A helical minibinder for 7,8-dihydroneopterin aldolase

The target is 7,8-dihydroneopterin aldolase from Actinomycetota, an enzyme of folate biosynthesis.

Target sequence: MSTDSITLTGLRVNAHHGLYDFERENGQDFVIDVTVWLDLSGASDSIDRTINYGELAVEVTDAVATNPVDLIETVAERVAAVVLAHEAAERVQVTVHKPEAPIPVPFTDVAVTLTRSRPARVHA

Starting binder, 67 residues: SEEEIDRMMEILRELVRYLKNPRIIQALQLLEELREKGEIDLLRTYLSAFYEWVMEEVERRRRRRRR

Structure prediction before any mutation:
Amino acid sequence: MSTDSITLTGLRVNAHHGLYDFERENGQDFVIDVTVWLDLSGASDSIDRTINYGELAVEVTDAVATNPVDLIETVAERVAAVVLAHEAAERVQVTVHKPEAPIPVPFTDVAVTLTRSRPARVHA
Amino acid sequence: SEEEIDRMMEILRELVRYLKNPRIIQALQLLEELREKGEIDLLRTYLSAFYEWVMEEVERRRRRRRR
């Protein structure tokens, strides 16, 4: 697996994910961090030989902004799937932050981080 | 009791309105939904923690206003 990566940090998306009715009605901001591992050695100054991080940012934003779900774990899985749909992507780490989560104690942030890999494929 | 819970929530609604803190406002919305859905055991647990948070914030504001 490649050790090279592209990182998108701090994608802020307003969406209506949440377990509670007021979250679904009001919405809140989520912040997304993505690191995707891919082989960058063959890019040769060509956008077609890498993942276009502008397009990726839009795709991730759209995936988070739509189709509300209960858990940020589910949002993270969805984002991972979007990233891994790019054939060049070998592995992805996704963090979904919910800084406005309705928690009845003072806190700064709550987040879920997961890592997913494309299965290794070997053809003789 | 549920009557004690309802009285405490009424007090908290006034204090939260006074504080105007977005995080505290959203936490109150959580408590309101738990009450509405009959999640009384969880509500009681959260209410205790929330009351302490709100009262600390009220005290902080009073200290800042003291001459």
């Amino acid at each position: 697996m490649s050790t090279d990566s592209i990182t998108l940090t701090g994608l802020r998306v307003n969406a209506h994910h949440g377990l509670y009715d007021f979250e679904r009605e009001n919405g809140q901001d989520f912040v997304i961090d993505v690191t995707v591992w891919l082989d960058l050695s063959g890019a040769s100054d060509s956008i077609d030989r890498t993942i276009n991080y502008g397009e990726l940012a839009v795709e991730v934003t759209d995936a988070v902004a739509t189709n509300p779900v209960d858990l940020i774990e589910t949002v993270a899985e969805r984002v991972a799937a979007v990233v891994l749909a790019h054939e060049a992507a070998e592995r992805v780490q996704v963090t979904v932050h919910k800084p406005e989560a309705p928690i009845p104690v003072p806190f700064t942030d709550v987040a879920v981080t997961l890592t997913r890999s494309r299965p290794a494929r070997v053809h003789a | 009791s549920e009557e004690e819970i309802d009285r405490m929530m009424e007090i908290l609604r006034e204090l939260v309105r006074y504080l105007k803190n977005p995080r505290i406002i959203q936490a109150l919305q959580l408590l309101e939904e738990l009450r509405e859905k009959g999640e009384i055991d969880l509500l009681r647990t959260y209410l205790s923690a929330f009351y302490e948070w709100v009262m600390e914030e009220v005290e902080r504001r009073r200290r800042r206003r003291r001459r």

The site draws mainly on two stretches of the target: Tyr20, Asp21 and Phe22, and a proline-rich loop from Pro99 to Thr108. All structures and outcomes here are computed, and none is measured.

1. The first design carries p.Ala27Glu in the binder's second helix. The starting binder, for now the running best, has no reliable placement on the target, so Ala27 has no assignable contacts. With the edit in place, predicted binding is weaker. The variant cannot be placed either, leaving the loss unexplained, and Ala27 stays.

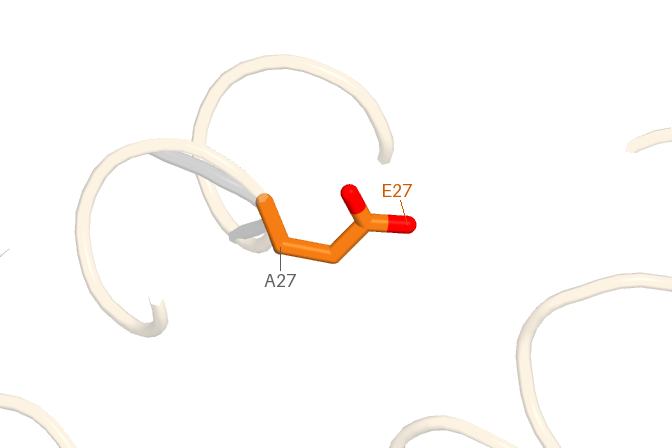
Close-up of p.Ala27Glu with the old binder overlaid on the new pose, the old side chain gray and the new orange; target residues, blue when drawn, are out of range. In every panel, a dashed line is a polar contact in that particular model; the discussion ignores those that don't recur across predictions.

2. The edit p.Trp53Arg replaces a tryptophan in the third helix whose partners are likewise unknown. The binder carrying it is predicted to underperform the running best. No dependable binding geometry emerges to suggest why, and Trp53 is retained.

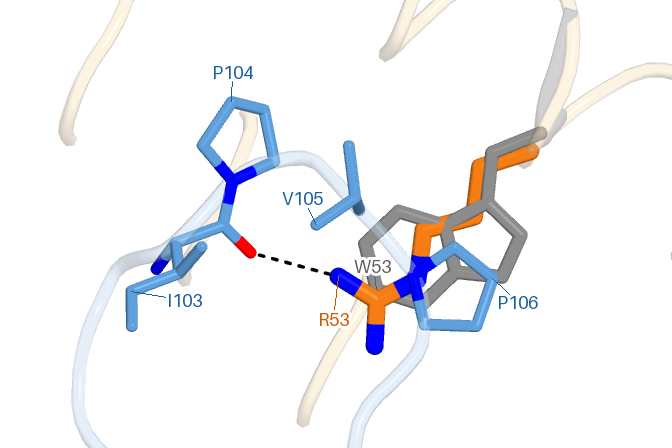
The edit p.Trp53Arg beside target Ile103, Pro104, Val105 and Pro106.

3. Also in the third helix, p.Tyr46Glu replaces an aromatic residue of undetermined contacts with an acid. Upon this edit, the complex is expected to form less readily. Its arrangement remains uncertain, so no contact accounts for the result, and the edit is dropped.

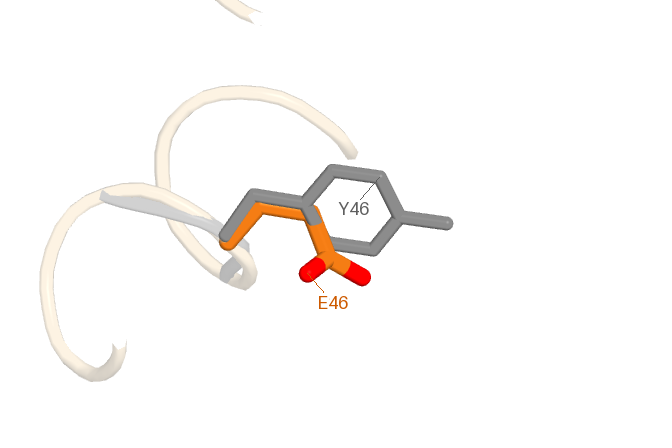
The edit p.Tyr46Glu, with the old binder overlaid on the new pose and no target residue in range.

4. The edit p.Gln26Asn shortens an amide side chain in the second helix by one methylene; Gln26 has no established partners. With it, the predicted association improves greatly, and the binder takes a defined position. Its Asn26 rests against target Phe22 and Pro102 and hydrogen-bonds to the backbone of target Glu100. The shorter amide plausibly has the reach to make that bond while fitting against both stretches of the site. This design becomes the running best.

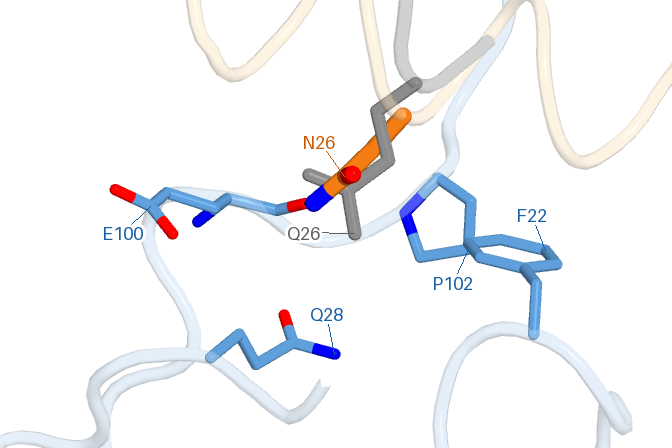
The edit p.Gln26Asn among target Phe22, Gln28, Glu100 and Pro102.

5. This design combines p.Leu15Lys + p.Arg23Gln + p.Gln29Met. Binder Leu15, in the first helix, makes no lasting contact. In the second helix, Arg23 hydrogen-bonds to the backbone of target Pro99 and Thr108 and lies against Phe107 and Thr108, while binder Gln29 leans on target Phe22. The takeaway is that predicted binding improves, and all three edits are carried forward. Lys15 stays out of the interface, and Met29 still meets Phe22. Gln23 gives up the packing against Thr108 but keeps the other contacts and adds a bond to the Phe107 backbone. An amide both donates and accepts hydrogen bonds, which suits exposed backbone, and methionine suits an aromatic face. Either may help, but no edit is isolated.

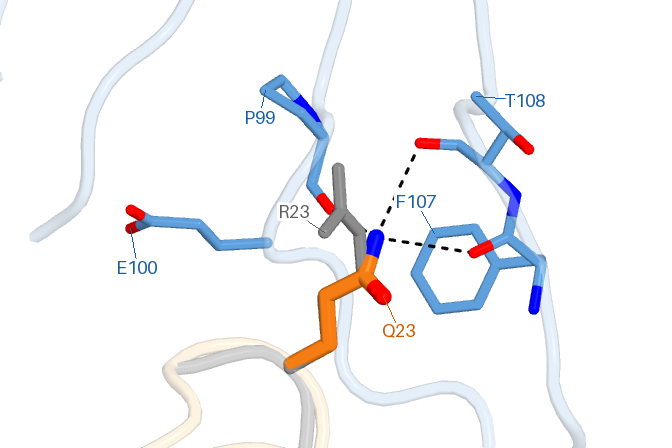
The edit p.Arg23Gln with target Pro99, Glu100, Phe107 and Thr108.

6. Next comes p.Ala27Val + p.Met29Trp + p.Tyr46Gln. Binder Ala27 grazes target Pro102, Ile103 and Pro104, while binder Met29 and Tyr46 rest on target Phe22 and Pro104, respectively. The variant is predicted to bind worse and is set aside. Val27 presses more fully on the loop, and Trp29 and Gln46 keep their predecessors' partners, but binder Asn26 loses its contact with Pro102. Added bulk may nudge the helix away, although the loss of the tyrosine ring could also matter.

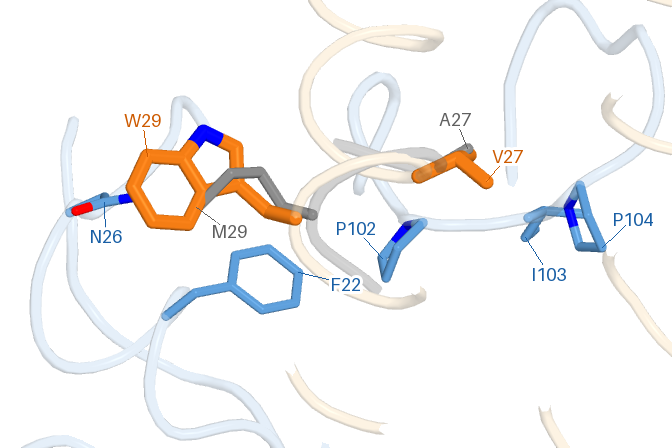
The edits p.Ala27Val + p.Met29Trp near target Phe22, Pro102, Ile103 and Pro104.

7. The design p.Gln23Asn + p.Ala27Arg + p.Glu33Tyr alters the second helix. Gln23 bonds to the target loop's backbone, and Ala27 brushes that loop. Glu33 lies against target Tyr20 and Asp21 and hydrogen-bonds to the backbone of Asp21 and Phe22. With these edits in place, predicted binding is far weaker than for the running best, which stands. The binder no longer has a reliable placement, so new contacts cannot be read. Lost hydrogen bonds and crowding by Arg27 are both possible causes.

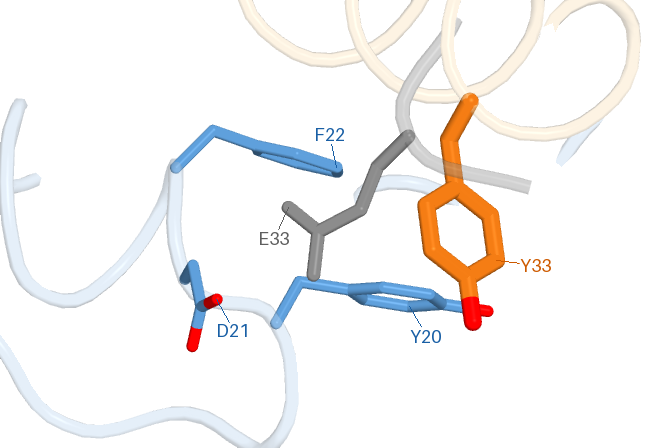
The edit p.Glu33Tyr with target Tyr20, Asp21 and Phe22.

8. In p.Gln23His + p.Phe50Met + p.Trp53Met, the backbone-binding glutamine changes along with two aromatics of the third helix. Phe50 touches target Pro104, and Trp53 covers target Pro104, Val105 and Pro106. This binder is computed to underperform the running best by a wide margin and is discarded. His23 sits against target Glu100 and Phe107 and bonds to the Ile103 backbone, but makes none of glutamine's hydrogen bonds. Met50 scarcely reaches Pro104, while Met53 keeps tryptophan's partners. Altered bonding and thinner packing may share the blame.

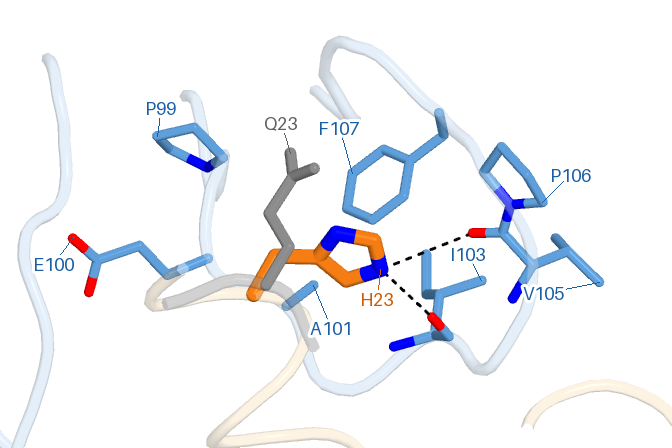
The edit p.Gln23His beside target loop residues including Pro99, Glu100, Ile103 and Phe107.

9. The edit p.Glu33Phe removes a carboxylate that bonds to the backbone of target Asp21 and Phe22, yet sits near the like charge of Asp21. Upon this edit, the modelled complex forms much less readily, so Glu33 stays. Phe33 retains only the packing against target Tyr20. Binder Asn26 and Leu30 also lose hold of Phe22, and binder Lys37 loses its salt bridge to Asp21. Glutamate's hydrogen bonds apparently outweigh any repulsion and keep its neighbours seated.

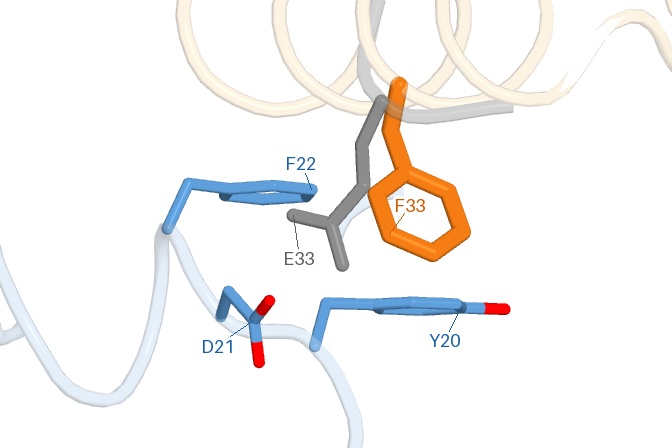
The edit p.Glu33Phe with target Tyr20, Asp21 and Phe22.

10. The edit p.Leu28Phe enlarges a second-helix residue that has no persistent target contact. With it, the predicted association seems to hold. Phe28 finds no partner either, presumably because this position faces away from the site. The running best keeps Leu28.

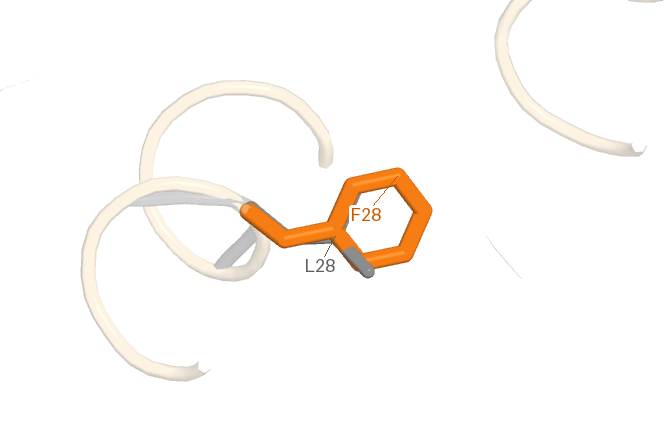
The edit p.Leu28Phe, with no target residue near enough to draw.

11. The pair p.Met29Tyr + p.Trp53Arg replaces the methionine on target Phe22 and the tryptophan spanning target Pro104 to Pro106. Here the takeaway is that predicted binding deteriorates sharply, and neither edit is kept. Tyr29 still meets Phe22, but Arg53 touches only Pro106. Reduced coverage of the nonpolar loop is a likely cause, though a cost from the tyrosine cannot be excluded.

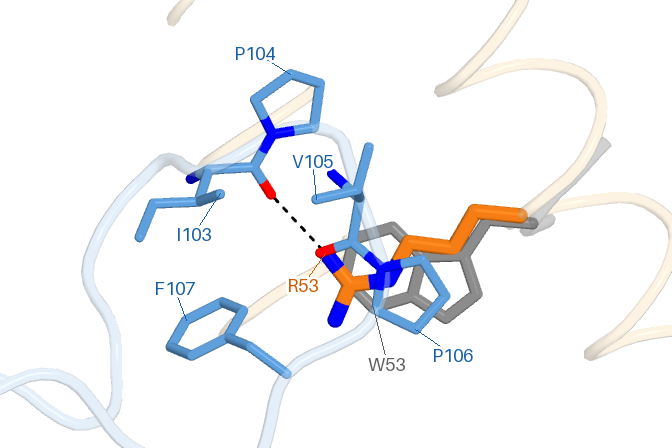
The edit p.Trp53Arg alongside target Ile103 to Phe107.

12. The single edit p.Gln23Met replaces the amide that bonds to the backbone of target Pro99, Phe107 and Thr108 and rests on Phe107. The variant is expected to bind far worse, and Gln23 remains. Met23 lies against Phe107 and Thr108 but forms no hydrogen bonds. Since the two side chains are similar in size, polar recognition of the backbone appears to be this position's main contribution.

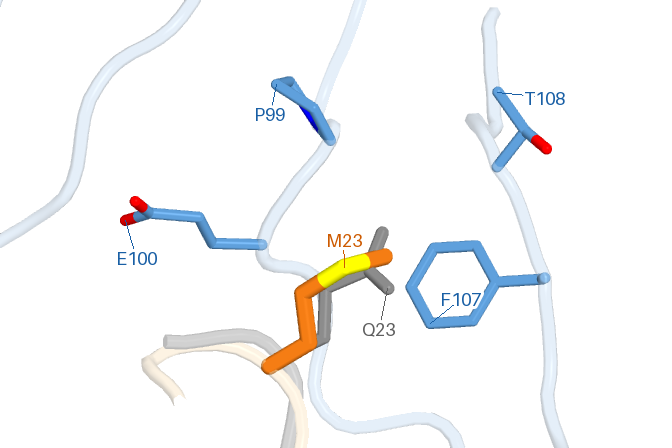
The edit p.Gln23Met with target Pro99, Glu100, Phe107 and Thr108.

13. The design p.Ala49Leu + p.Phe50Leu changes neighbours in the third helix. Ala49 only skims target Pro104 and Val105, while Phe50 rests on Pro104. With both edits in place, predicted binding is stronger, and this design becomes the running best. Leu49 packs against Pro104 and Val105, and the backbone of Leu50 hydrogen-bonds to that of Pro104. Shifting bulk from position 50 to 49 may fill a gap and let the main chains approach, though the two effects cannot be separated.

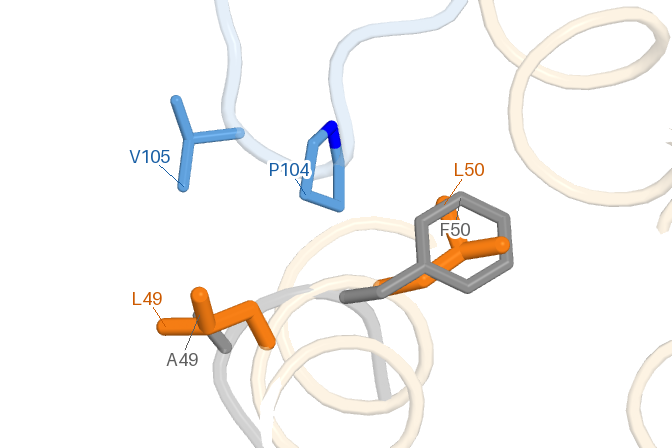
The edits p.Ala49Leu + p.Phe50Leu beside target Pro104 and Val105.

14. The edit p.Trp53Arg is now made alone on this running best, where the tryptophan covers target Pro104, Val105, Pro106 and Phe107. The resulting binder is predicted to underperform, and Trp53 stays. Arg53 hydrogen-bonds to the backbone of target Ile103 and Val105 but packs only against Val105 and Pro106. Binder Leu50 trades its backbone bond with Pro104 for simple packing. The new polar contacts seem not to repay the loss of the broad indole surface.

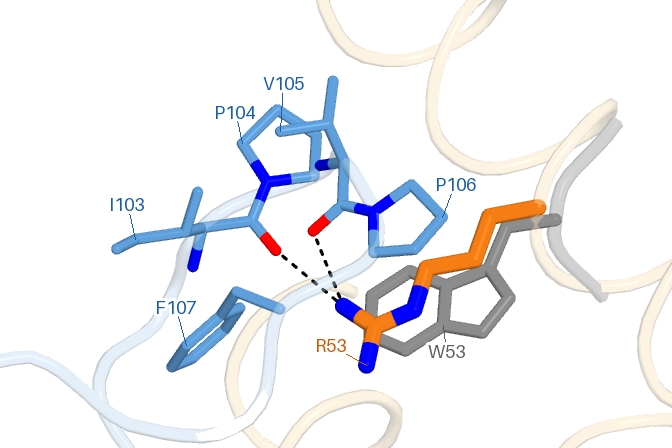
The edit p.Trp53Arg with target Ile103, Pro104, Val105, Pro106 and Phe107.

15. The edit p.Ser1Gly trims the binder's N-terminal residue, which has no stable contact with the target. Upon this edit, the modelled complex forms about as readily. Gly1 is equally uninvolved, which probably explains the indifference, and Ser1 is kept.

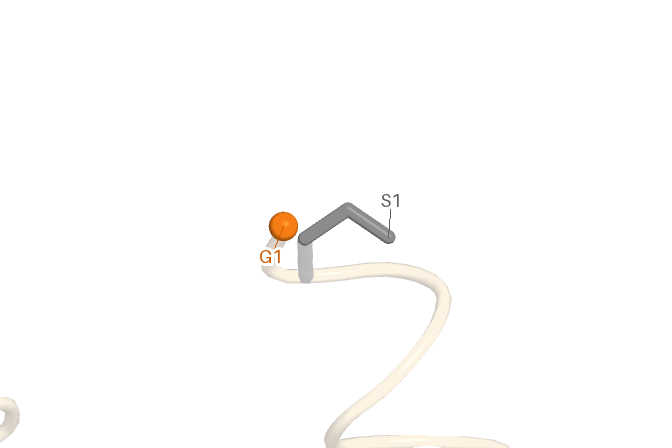
The edit p.Ser1Gly, with no target residue within drawing distance.

16. The combination p.Gln23Lys + p.Asn26Leu + p.Tyr46Ala replaces both amides that bond to the target loop's backbone, along with the tyrosine on target Pro104. With these edits, the predicted association deteriorates severely, and they are not adopted. The variant cannot be placed with confidence, so contacts offer no direct explanation. Loss of the amides would fit designs 4 and 12, but removing the ring may contribute.

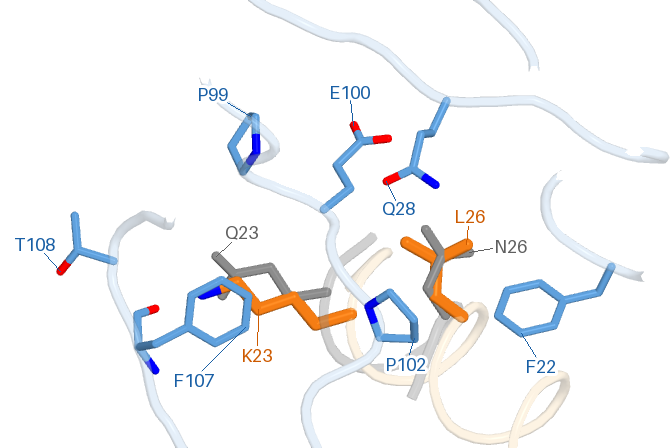
The edits p.Gln23Lys + p.Asn26Leu, overlaid on the earlier design's pose, near target Phe22, Pro99, Glu100, Pro102, Phe107 and Thr108.

The best overall is design 13, which differs from the start by p.Leu15Lys + p.Arg23Gln + p.Gln26Asn + p.Gln29Met + p.Ala49Leu + p.Phe50Leu. It is predicted to bind far better than the starting binder, through a confidently modelled interface.

Final sequence: SEEEIDRMMEILREKVRYLKNPQIINALMLLEELREKGEIDLLRTYLSLLYEWVMEEVERRRRRRRR

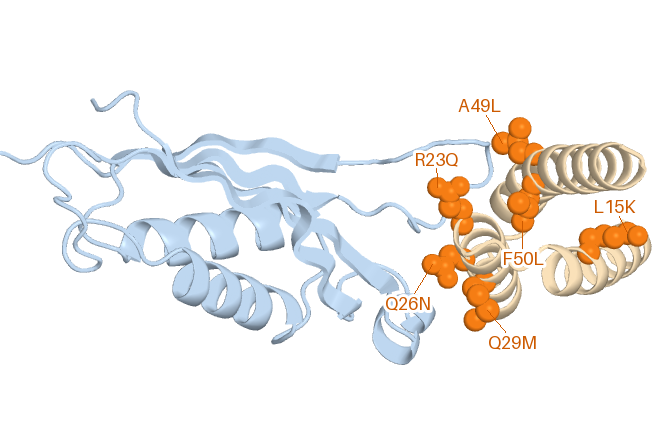
The whole final complex, with the target pale blue, the binder pale orange and the side chains that differ from the start as orange spheres.

The predictions favor a binder whose second helix recognizes the target's backbone through polar side chains. Gln23 serves target Pro99, Phe107 and Thr108, the short amide of Asn26 serves target Glu100, and Glu33 serves target Asp21 and Phe22. Around these, binder Pro22 rests on Glu100, binder Met29 and Leu30 cover Phe22, and binder Lys37 pairs with Asp21. On the third helix they favor aromatic and aliphatic side chains around target Pro104: Tyr46, leucines at 49 and 50, and a broad Trp53 reaching along the loop to Phe107.

They disfavor nonpolar replacements at binder positions 23 and 33, the longer glutamine at 26, and arginine at 53. Larger residues at 27 and aromatics at 29 also warrant caution, although these appear only alongside other edits. The edits at positions 1 and 28, outside the interface, make little predicted difference.